# A minibinder at the strand edge of a thioredoxin-like fold

A methionine juts from an exposed strand of the target, a thioredoxin-like fold domain-containing protein from Methanosarcinales. An 87-residue minibinder lays its third strand alongside that strand and covers the methionine with help from its third helix. All structures and rankings here are computed predictions, not measurements of binding.

Target sequence: MTEKPEVILVKKLEYKRVDCTCGVAVMSTDPSPDISEAIKNVVREFGARFSILDTTVHPDAVSRYHIKELPAVVIEEKTYPADKGVVRKVLRELSRQI

Starting binder: SRIRRLFPRLVKREARRYPEVDVDVEFLEDYGEHEIFLPKKGKPGIVIYVSARPAARLLRRSSLSDRETIRRVIRYLFRELEEEFNQ

Folding the sequences together gives this model.
């Protein structure tokens, strides 16, 4: 059974605090949504899961995923440049290995 | 968990009030949090992180059912988003 790969776009967003009554939520604004949408669309083409990880909210993401340069994309524990062409190539190769 | 299954469903239900918004809900395992991604063409995207542990604490303290408590949190978040969408 084919499992959907997870594609995580790691980038720095602009922190925007949501004053939730419970303090359980944080809100960030993506000031450069074009690259995020482009990568999301590619990820959707392959039926994969797409997430954005804001390094302002989670600064440890850089060390956790061994990121040398932001923005970056993490796919199956490997880090790639945040480029839709690169993401498409990686996802195409993963779909062949199923 | 029950919250992990319920939360995405309730978010998508509330998102129907905003037909111009394409809502994605995922769970970030490494951070124990739900992510709500709300891209809107021509405007900055919005990402909301909801921490599962504080949310579980809220549910234990609430006199309401888990579903109603989660629904109210989500409705509050989307009400805050209306100002962002109208800028």
């Amino acid at each position: 059974m084919t499992e959907k790969p997870e594609v995580i776009l790691v980038k720095k967003l602009e922190y925007k605090r949501v004053d939730c009554t419970c303090g359980v939520a944080v809100m960030s604004t993506d000031p450069s949504p074009d690259i995020s949408e482009a990568i999301k669309n590619v990820v959707r083409e392959f039926g994969a899961r797409f997430s954005i990880l804001d390094t302002t909210v989670h600064p440890d993401a850089v060390s956790r995923y061994h990121i040398k340069e932001l923005p970056a994309v993490v796919i199956e524990e490997k880090t790639y440049p945040a480029d839709k062409g690169v993401v498409r190539k990686v996802l195409r190769e993963l779909s062949r290995q199923i | 968990s029950r919250i992990r299954r319920l939360f995405p469903r309730l978010v998508k239900r509330e998102a129907r009030r905003y037909p111009e918004v394409d809502v994605d809900v995922e769970f970030l395992e490494d951070y124990g949090e739900h992510e709500i991604f709300l891209p809107k063409k021509g405007k900055p995207g919005i990402v909301i992180y909801v921490s599962a542990r504080p949310a579980a604490r809220l549910l234990r303290r609430s006199s309401l059912s888990d579903r109603e408590t989660i629904r109210r949190v989500i409705r509050y978040l989307f009400r805050e988003l209306e100002e962002e969408f109208n800028q």

Binder residues 45 to 51 pair with the backbone of target residues 24 to 30, which include that methionine, Met27. The binder's second strand lies against target Phe50 to Ile52, while acidic residues on its first strand meet target Lys40, Arg44 and Arg49.

Every substitution is in the binder. Each variant is made from, and compared with, the best design so far.

## The binder's sheet and its loops

What happens with p.Lys41His + p.Gly45Tyr?

Prediction: The variant ranks far lower, with no reliable placement on the target. Binder Lys41 originally grazes target Glu37, and Gly45 pairs with the backbone of target Asp30. A ring in place of glycine may crowd that pairing, but neither substitution is tested alone.

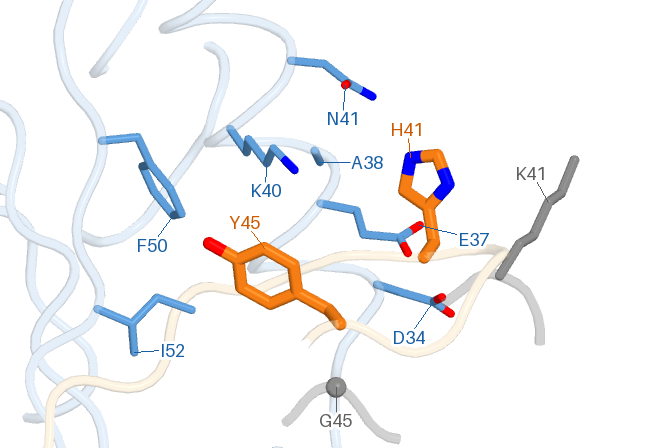
Overlay of p.Lys41His + p.Gly45Tyr on the starting pose near target Glu37, Lys40 and Ile52, with old side chains gray, new ones orange and target residues blue. Here and below, any dashes link polar atoms that lie close in one sampled model; the text goes by what most predictions agree on, which may be fewer bonds.

How does p.Glu33His + p.Tyr49Trp fare?

Prediction: It scores far below the start, and its pose is uncertain. Binder Glu33 originally hydrogen-bonds to target His58, and Tyr49 to the backbone of target Ile52 and Asp54. Tryptophan is bulkier and lacks the hydroxyl, while histidine lacks glutamate's negative charge, so either could disturb the fit.

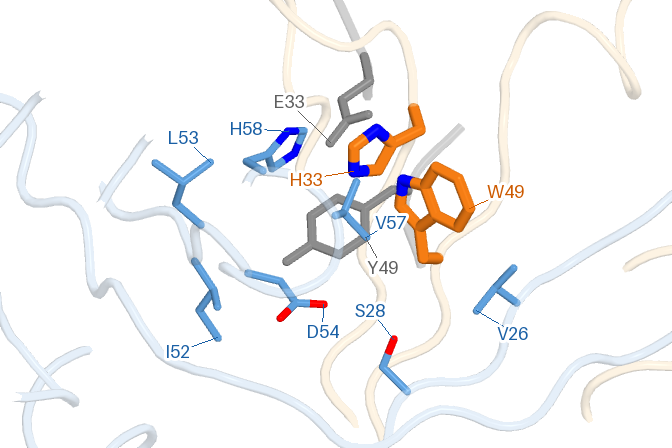
Binder p.Glu33His + p.Tyr49Trp beside target Val26, Ile52, Asp54 and His58.

Where does p.Tyr31Arg + p.Glu35His rank?

Prediction: Far lower, without a dependable pose. In the start, binder Tyr31 nestles among target Leu53, His58, Asp60 and Arg64, and Glu35 hydrogen-bonds to the backbone of target Ile52. Disturbing both sites may be more than the interface tolerates.

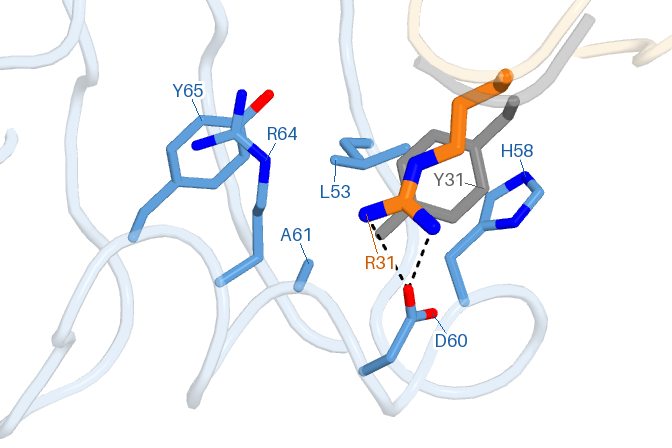
Binder p.Tyr31Arg among target Leu53, His58, Asp60 and Arg64.

What follows from p.Phe27Ser + p.Phe37Val?

Prediction: This pair ranks far lower and cannot be placed with confidence. Binder Phe27 only skims the target in the start, whereas Phe37 rests against target Lys40, Phe50 and Ile52. Removing both rings could cost packing at the interface or within the binder.

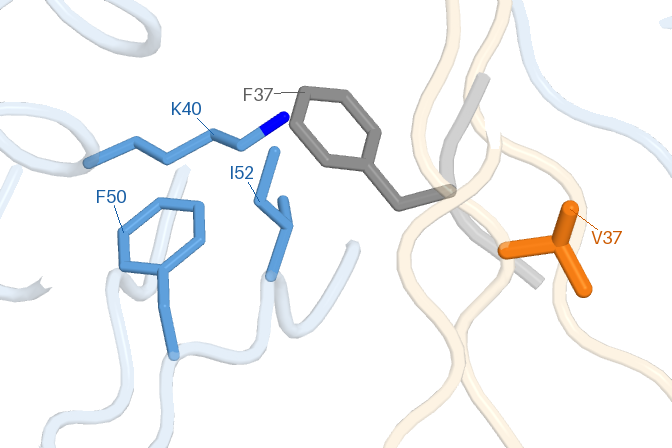
Binder p.Phe37Val, overlaid on the starting pose, by target Lys40, Phe50 and Ile52.

What does p.Pro44Asn do alone?

Prediction: It scores far below the start, leaving the pose unresolved. Binder Pro44 originally touches target Thr29, just ahead of the pairing strand. Proline restricts the backbone, so it may hold that strand's entrance in shape.

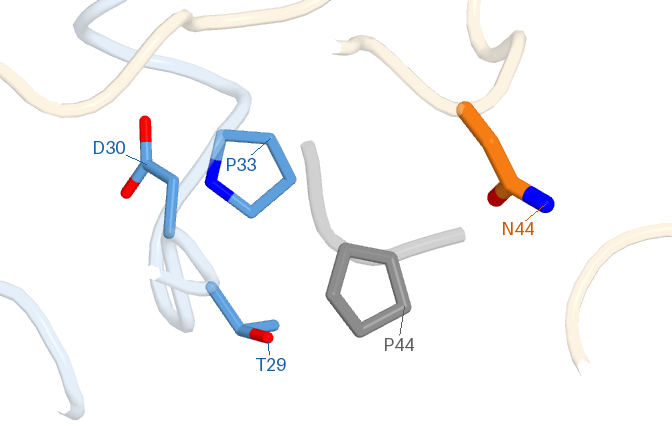
Binder p.Pro44Asn, overlaid on the starting pose, near target Thr29, Asp30 and Pro33.

How does the first strand respond to p.Leu28Thr?

Prediction: The variant ranks lower. Binder Leu28 brushes target Glu6, Ser51 and Leu53, but Thr28 makes no lasting contact and the binder sits differently. Leucine's larger nonpolar surface may help seat the sheet.

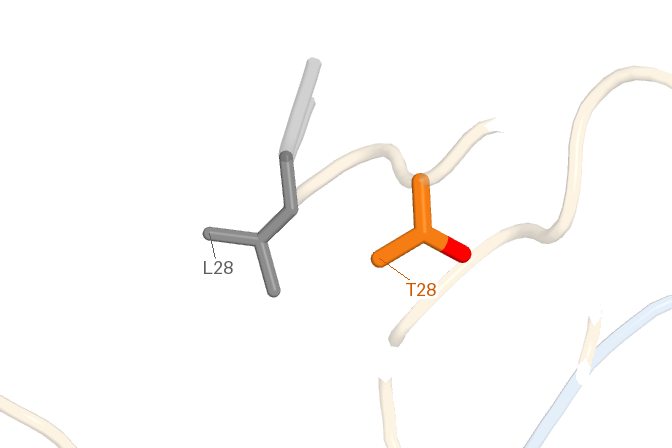
Binder p.Leu28Thr, with the earlier binder overlaid on the variant's pose.

What is the effect of p.Tyr31Arg + p.Lys43Tyr?

Prediction: It scores below the start. Binder Arg31 forms a salt bridge with target Asp60 but gives up tyrosine's contacts with target Leu53 and Arg64. Binder position 43 stays marginal, which suggests, without proving, that the lost ring matters more.

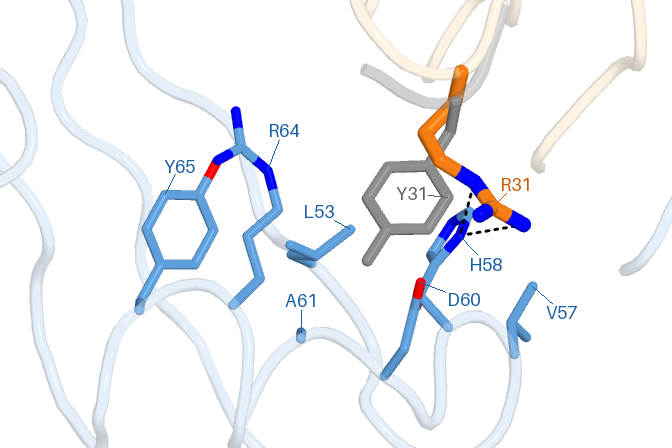
Binder p.Tyr31Arg beside target His58, Asp60 and Arg64.

## The third helix and the flanks of the paired strands

How does p.Glu33Val + p.Tyr76Met compare?

Prediction: It ranks far lower, and no trustworthy pose emerges. Valine cannot reproduce binder Glu33's hydrogen bond to target His58, and methionine lacks the hydroxyl that Tyr76 offers the backbone of target Asp19. Either loss may contribute. The start remains the best design so far.

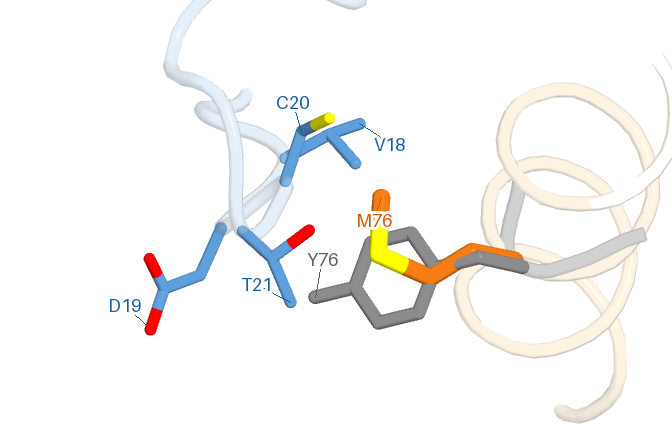
Binder p.Tyr76Met, overlaid on the starting pose, by target Val18, Asp19 and Cys20.

What happens with p.Pro39Phe + p.Leu81Ala?

Prediction: The variant ranks far higher, and both substitutions carry forward. Where binder Pro39 hardly reaches the target helix, Phe39 lies against its Pro33, Glu37 and Lys40. Binder Ala81 retains little of leucine's contact with target Met27. The new aromatic packing is a plausible cause, as is removing proline from a strand, though the substitutions are not separated.

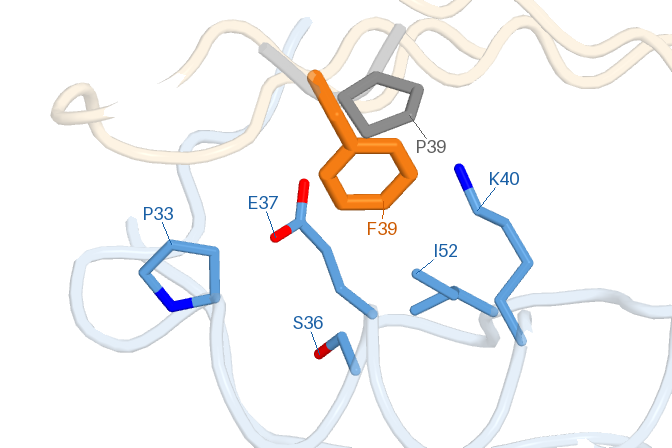
Binder p.Pro39Phe beside target Pro33, Glu37 and Lys40.

Where does p.Pro44Tyr + p.Ala81Met rank?

Prediction: Lower than the best design so far. Binder Tyr44 gains contact with target Thr29 and Pro31, while Met81, like alanine, only skims target Met27. The added contacts do not explain the drop, but losing proline's rigidity might.

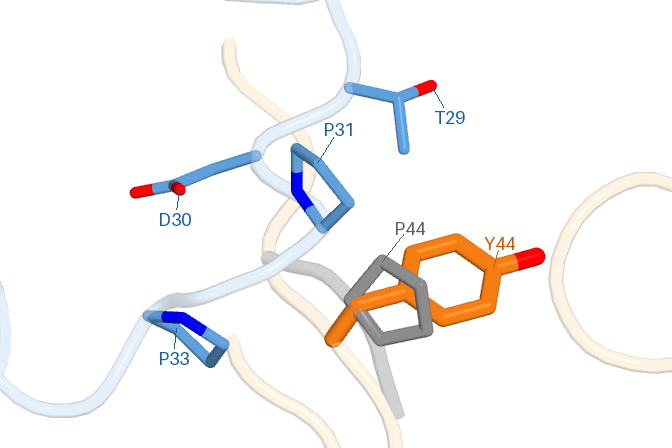
Binder p.Pro44Tyr near target Thr29 and Pro31.

What comes of p.Glu35Ile + p.Ile46Tyr?

Prediction: The pair scores below the best design so far. Binder Ile35 loses glutamate's hydrogen bond to the backbone of target Ile52. Binder Tyr46 still meets target Met27, although its bulkier ring may fit less comfortably than isoleucine.

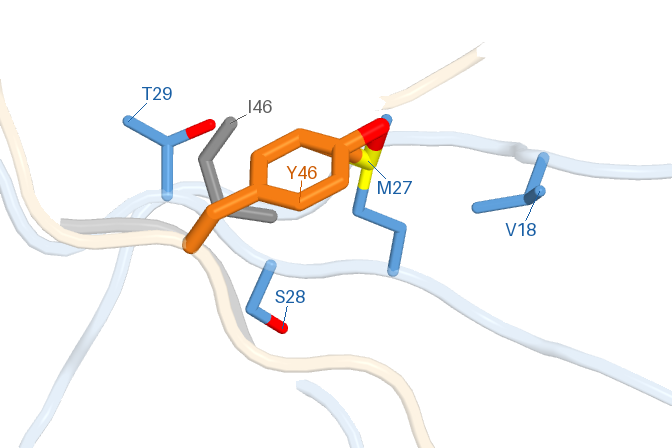
Binder p.Ile46Tyr beside target Val18, Met27 and Thr29.

## Around the interface tyrosines

How does p.Asp30Thr + p.Glu80Asp fare?

Prediction: It ranks about level and is not kept. Binder position 30 trades a hydrogen bond to target Tyr65 for contact with target Arg64, and position 80 stays at the fringe. Both positions appear to allow some variation.

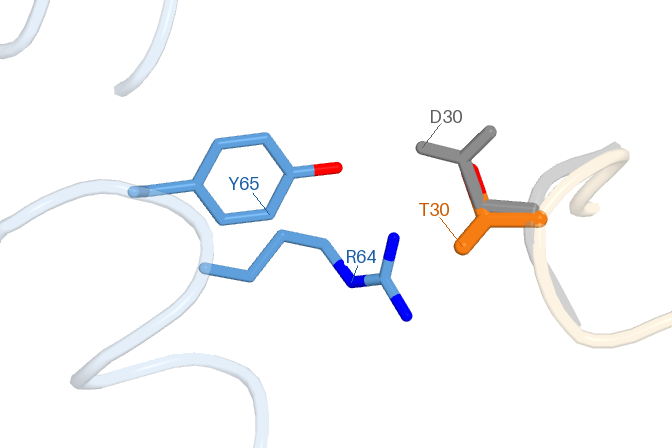
Binder p.Asp30Thr near target Arg64 and Tyr65.

What does p.Tyr76Phe do alone?

Prediction: The ranking is essentially unchanged, and tyrosine stays. Binder Phe76 loses the hydrogen bonds to the backbone of target Asp19 and Cys20, but its ring still rests on target Val18 and Cys20. The hydroxyl therefore seems dispensable.

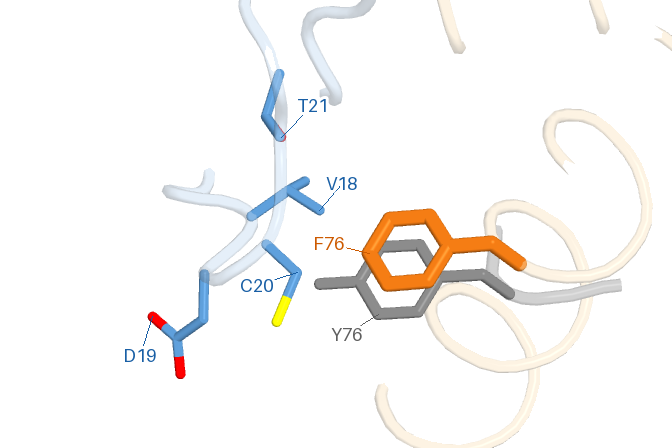
Binder p.Tyr76Phe beside target Val18, Asp19 and Cys20.

What follows from p.Tyr31Leu + p.Glu33Thr?

Prediction: This variant ranks lower. Binder Leu31 keeps contact with target Leu53 and His58 but cannot replace tyrosine's hydrogen bonds to target Asp60 and Arg64. Binder Thr33 falls out of contact. The combined loss of polar partners probably explains the result.

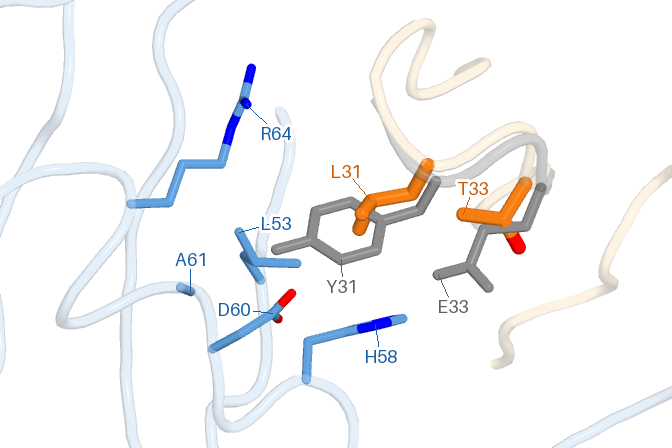
Binder p.Tyr31Leu + p.Glu33Thr among target Leu53, His58, Asp60 and Arg64.

How does p.Tyr49Thr + p.Tyr76Glu compare?

Prediction: It scores about the same and is not carried forward. Binder Thr49 loses tyrosine's reach to target Ile52, Asp54 and Val57 but preserves backbone pairing with target Val26. Binder Glu76 retains only target Cys20, and Glu35 loses its hold on target Ile52. Such tolerance suggests that the backbone matters most at binder position 49.

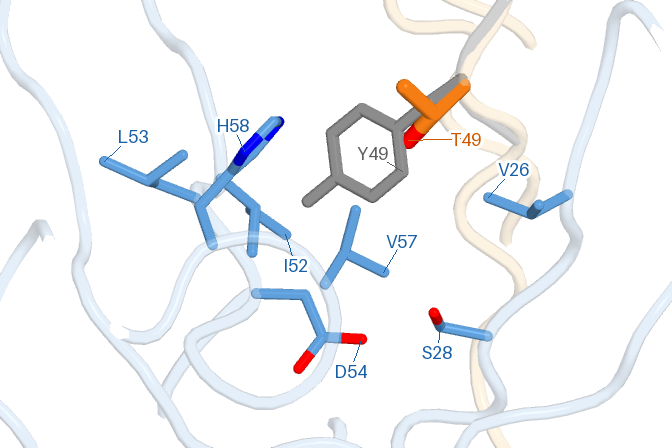
Binder p.Tyr49Thr near target Val26, Ile52, Asp54 and Val57.

What is the effect of p.Tyr31Glu + p.Val47Ile?

Prediction: The pair roughly ties with the best design so far, which stays in place. Binder Glu31 still touches target Leu53 and His58 and forms a salt bridge with target Arg64, perhaps making up for tyrosine's hydrogen bonds. Binder Ile47 reproduces valine's contacts with target Leu13, Ser28 and Ile52.

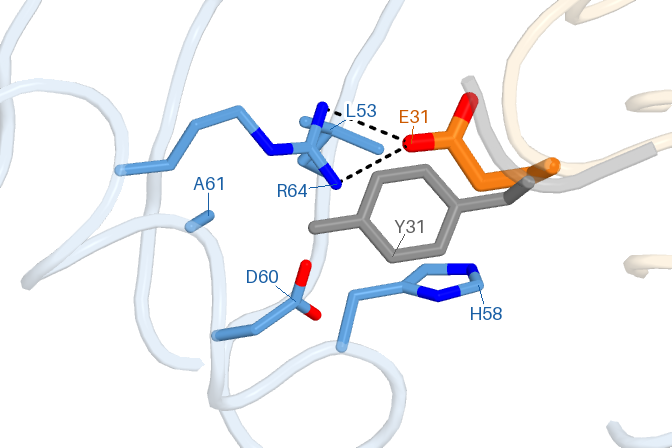
Binder p.Tyr31Glu beside target Leu53, His58 and Arg64.

Where does p.Leu28His + p.Tyr49Thr rank?

Prediction: It ranks lower. Binder His28 makes only glancing contacts, Thr49 again keeps its backbone pairing, and binder Phe27 loses a backbone hydrogen bond to target Arg49. Because Thr49 is tolerated in another pair, the loss of Leu28 is the likelier cause.

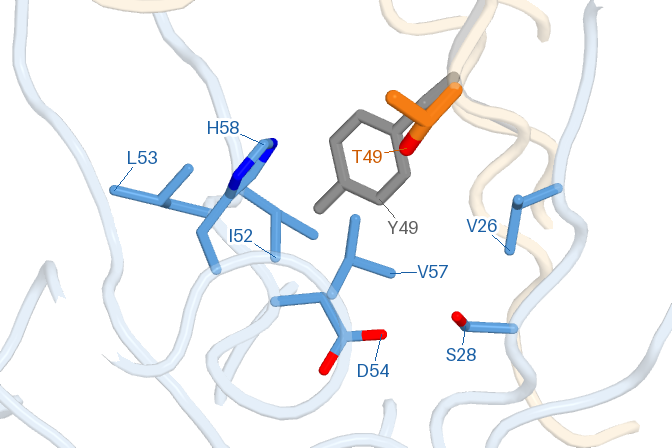
Binder p.Tyr49Thr among target Val26, Ser28, Ile52 and Asp54.

## The second strand and second helix

How does the design respond to p.Phe37Met?

Prediction: It ranks higher, and Met37 carries forward. Methionine keeps the ring's contacts with target Phe50, Ser51 and Ile52, while binder Phe39 now also reaches target Ser36 and Ile52. A flexible side chain may give the neighbouring ring room to settle.

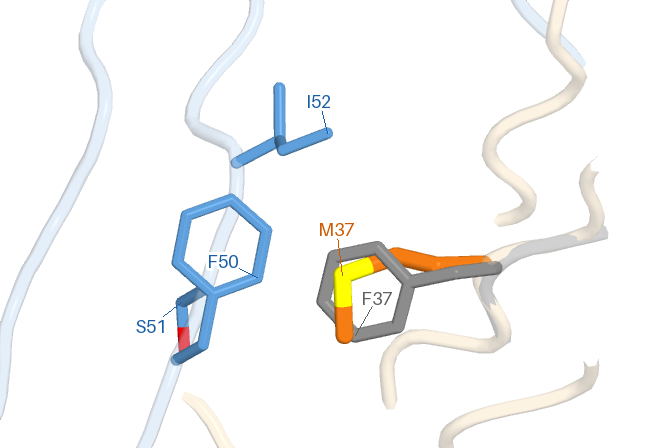
Binder p.Phe37Met beside target Phe50, Ser51 and Ile52.

What comes of p.Glu35Val + p.Pro54Asn?

Prediction: The variant scores above the best design so far, and both substitutions are kept. Binder Val35 gives up glutamate's hydrogen bond and only grazes target Ile52. Binder Asn54 maintains contact with target Val24 and adds a hydrogen bond to the backbone of target Gly23. That bond, valine's preference for strands, or both may be responsible.

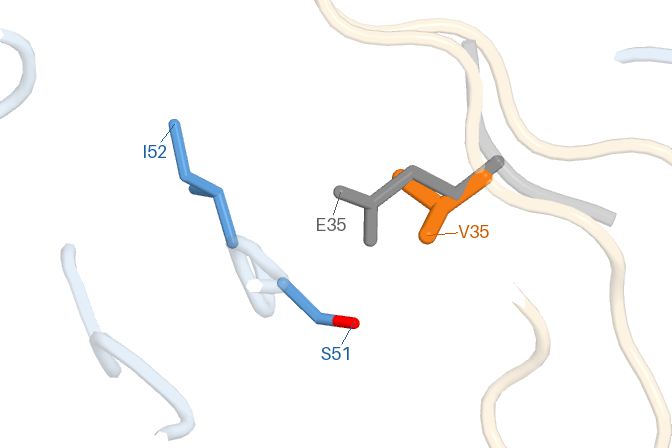
Binder p.Glu35Val near target Ser51 and Ile52.

## The whole interface

The overall best design carries p.Glu35Val + p.Phe37Met + p.Pro39Phe + p.Pro54Asn + p.Leu81Ala. It ranks far higher than the start, and its interface is predicted with confidence.

Final binder: SRIRRLFPRLVKREARRYPEVDVDVEFLEDYGEHVIMLFKKGKPGIVIYVSARNAARLLRRSSLSDRETIRRVIRYLFREAEEEFNQ

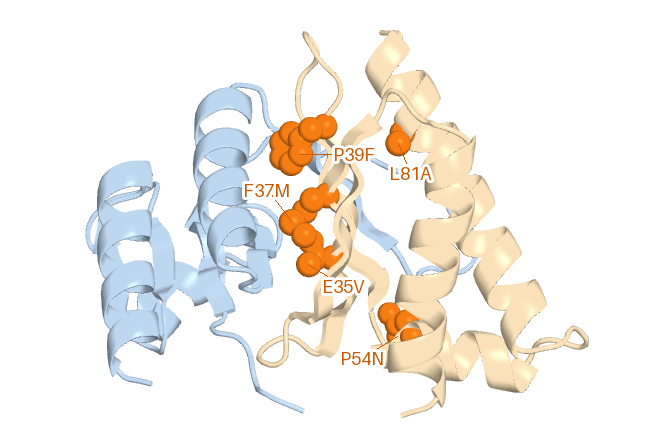
The final complex, with the target pale blue, the binder pale orange and side chains that differ from the start as orange spheres.

The predictions favor a binder that pairs its backbone with target Val24 to Asp30 and sets nonpolar side chains, here Ile46 and Ile48, against target Met27. Binder Asp22, Asp24 and Glu26 complement the target's basic patch, although no variant tests them.

Between the target's helix and its Ile52, the favored arrangement is an aromatic ring at binder position 39 beside a flexible, nonpolar methionine at 37. Binder position 31 appears to suit a side chain that both touches target Leu53 and bonds with target Arg64, as tyrosine and glutamate do. Binder Val35, Asn54 and Ala81 belong to higher-ranking pairs, but their individual contributions are unknown. The hydroxyl of binder Tyr76 and the ring of Tyr49 look optional.

The predictions argue against replacing binder Pro44 or putting a polar residue at position 28. On the weaker evidence of paired substitutions, they also disfavor arginine at binder position 31, the loss of Glu33, and larger side chains at 45, 46 and 49 along the pairing strand.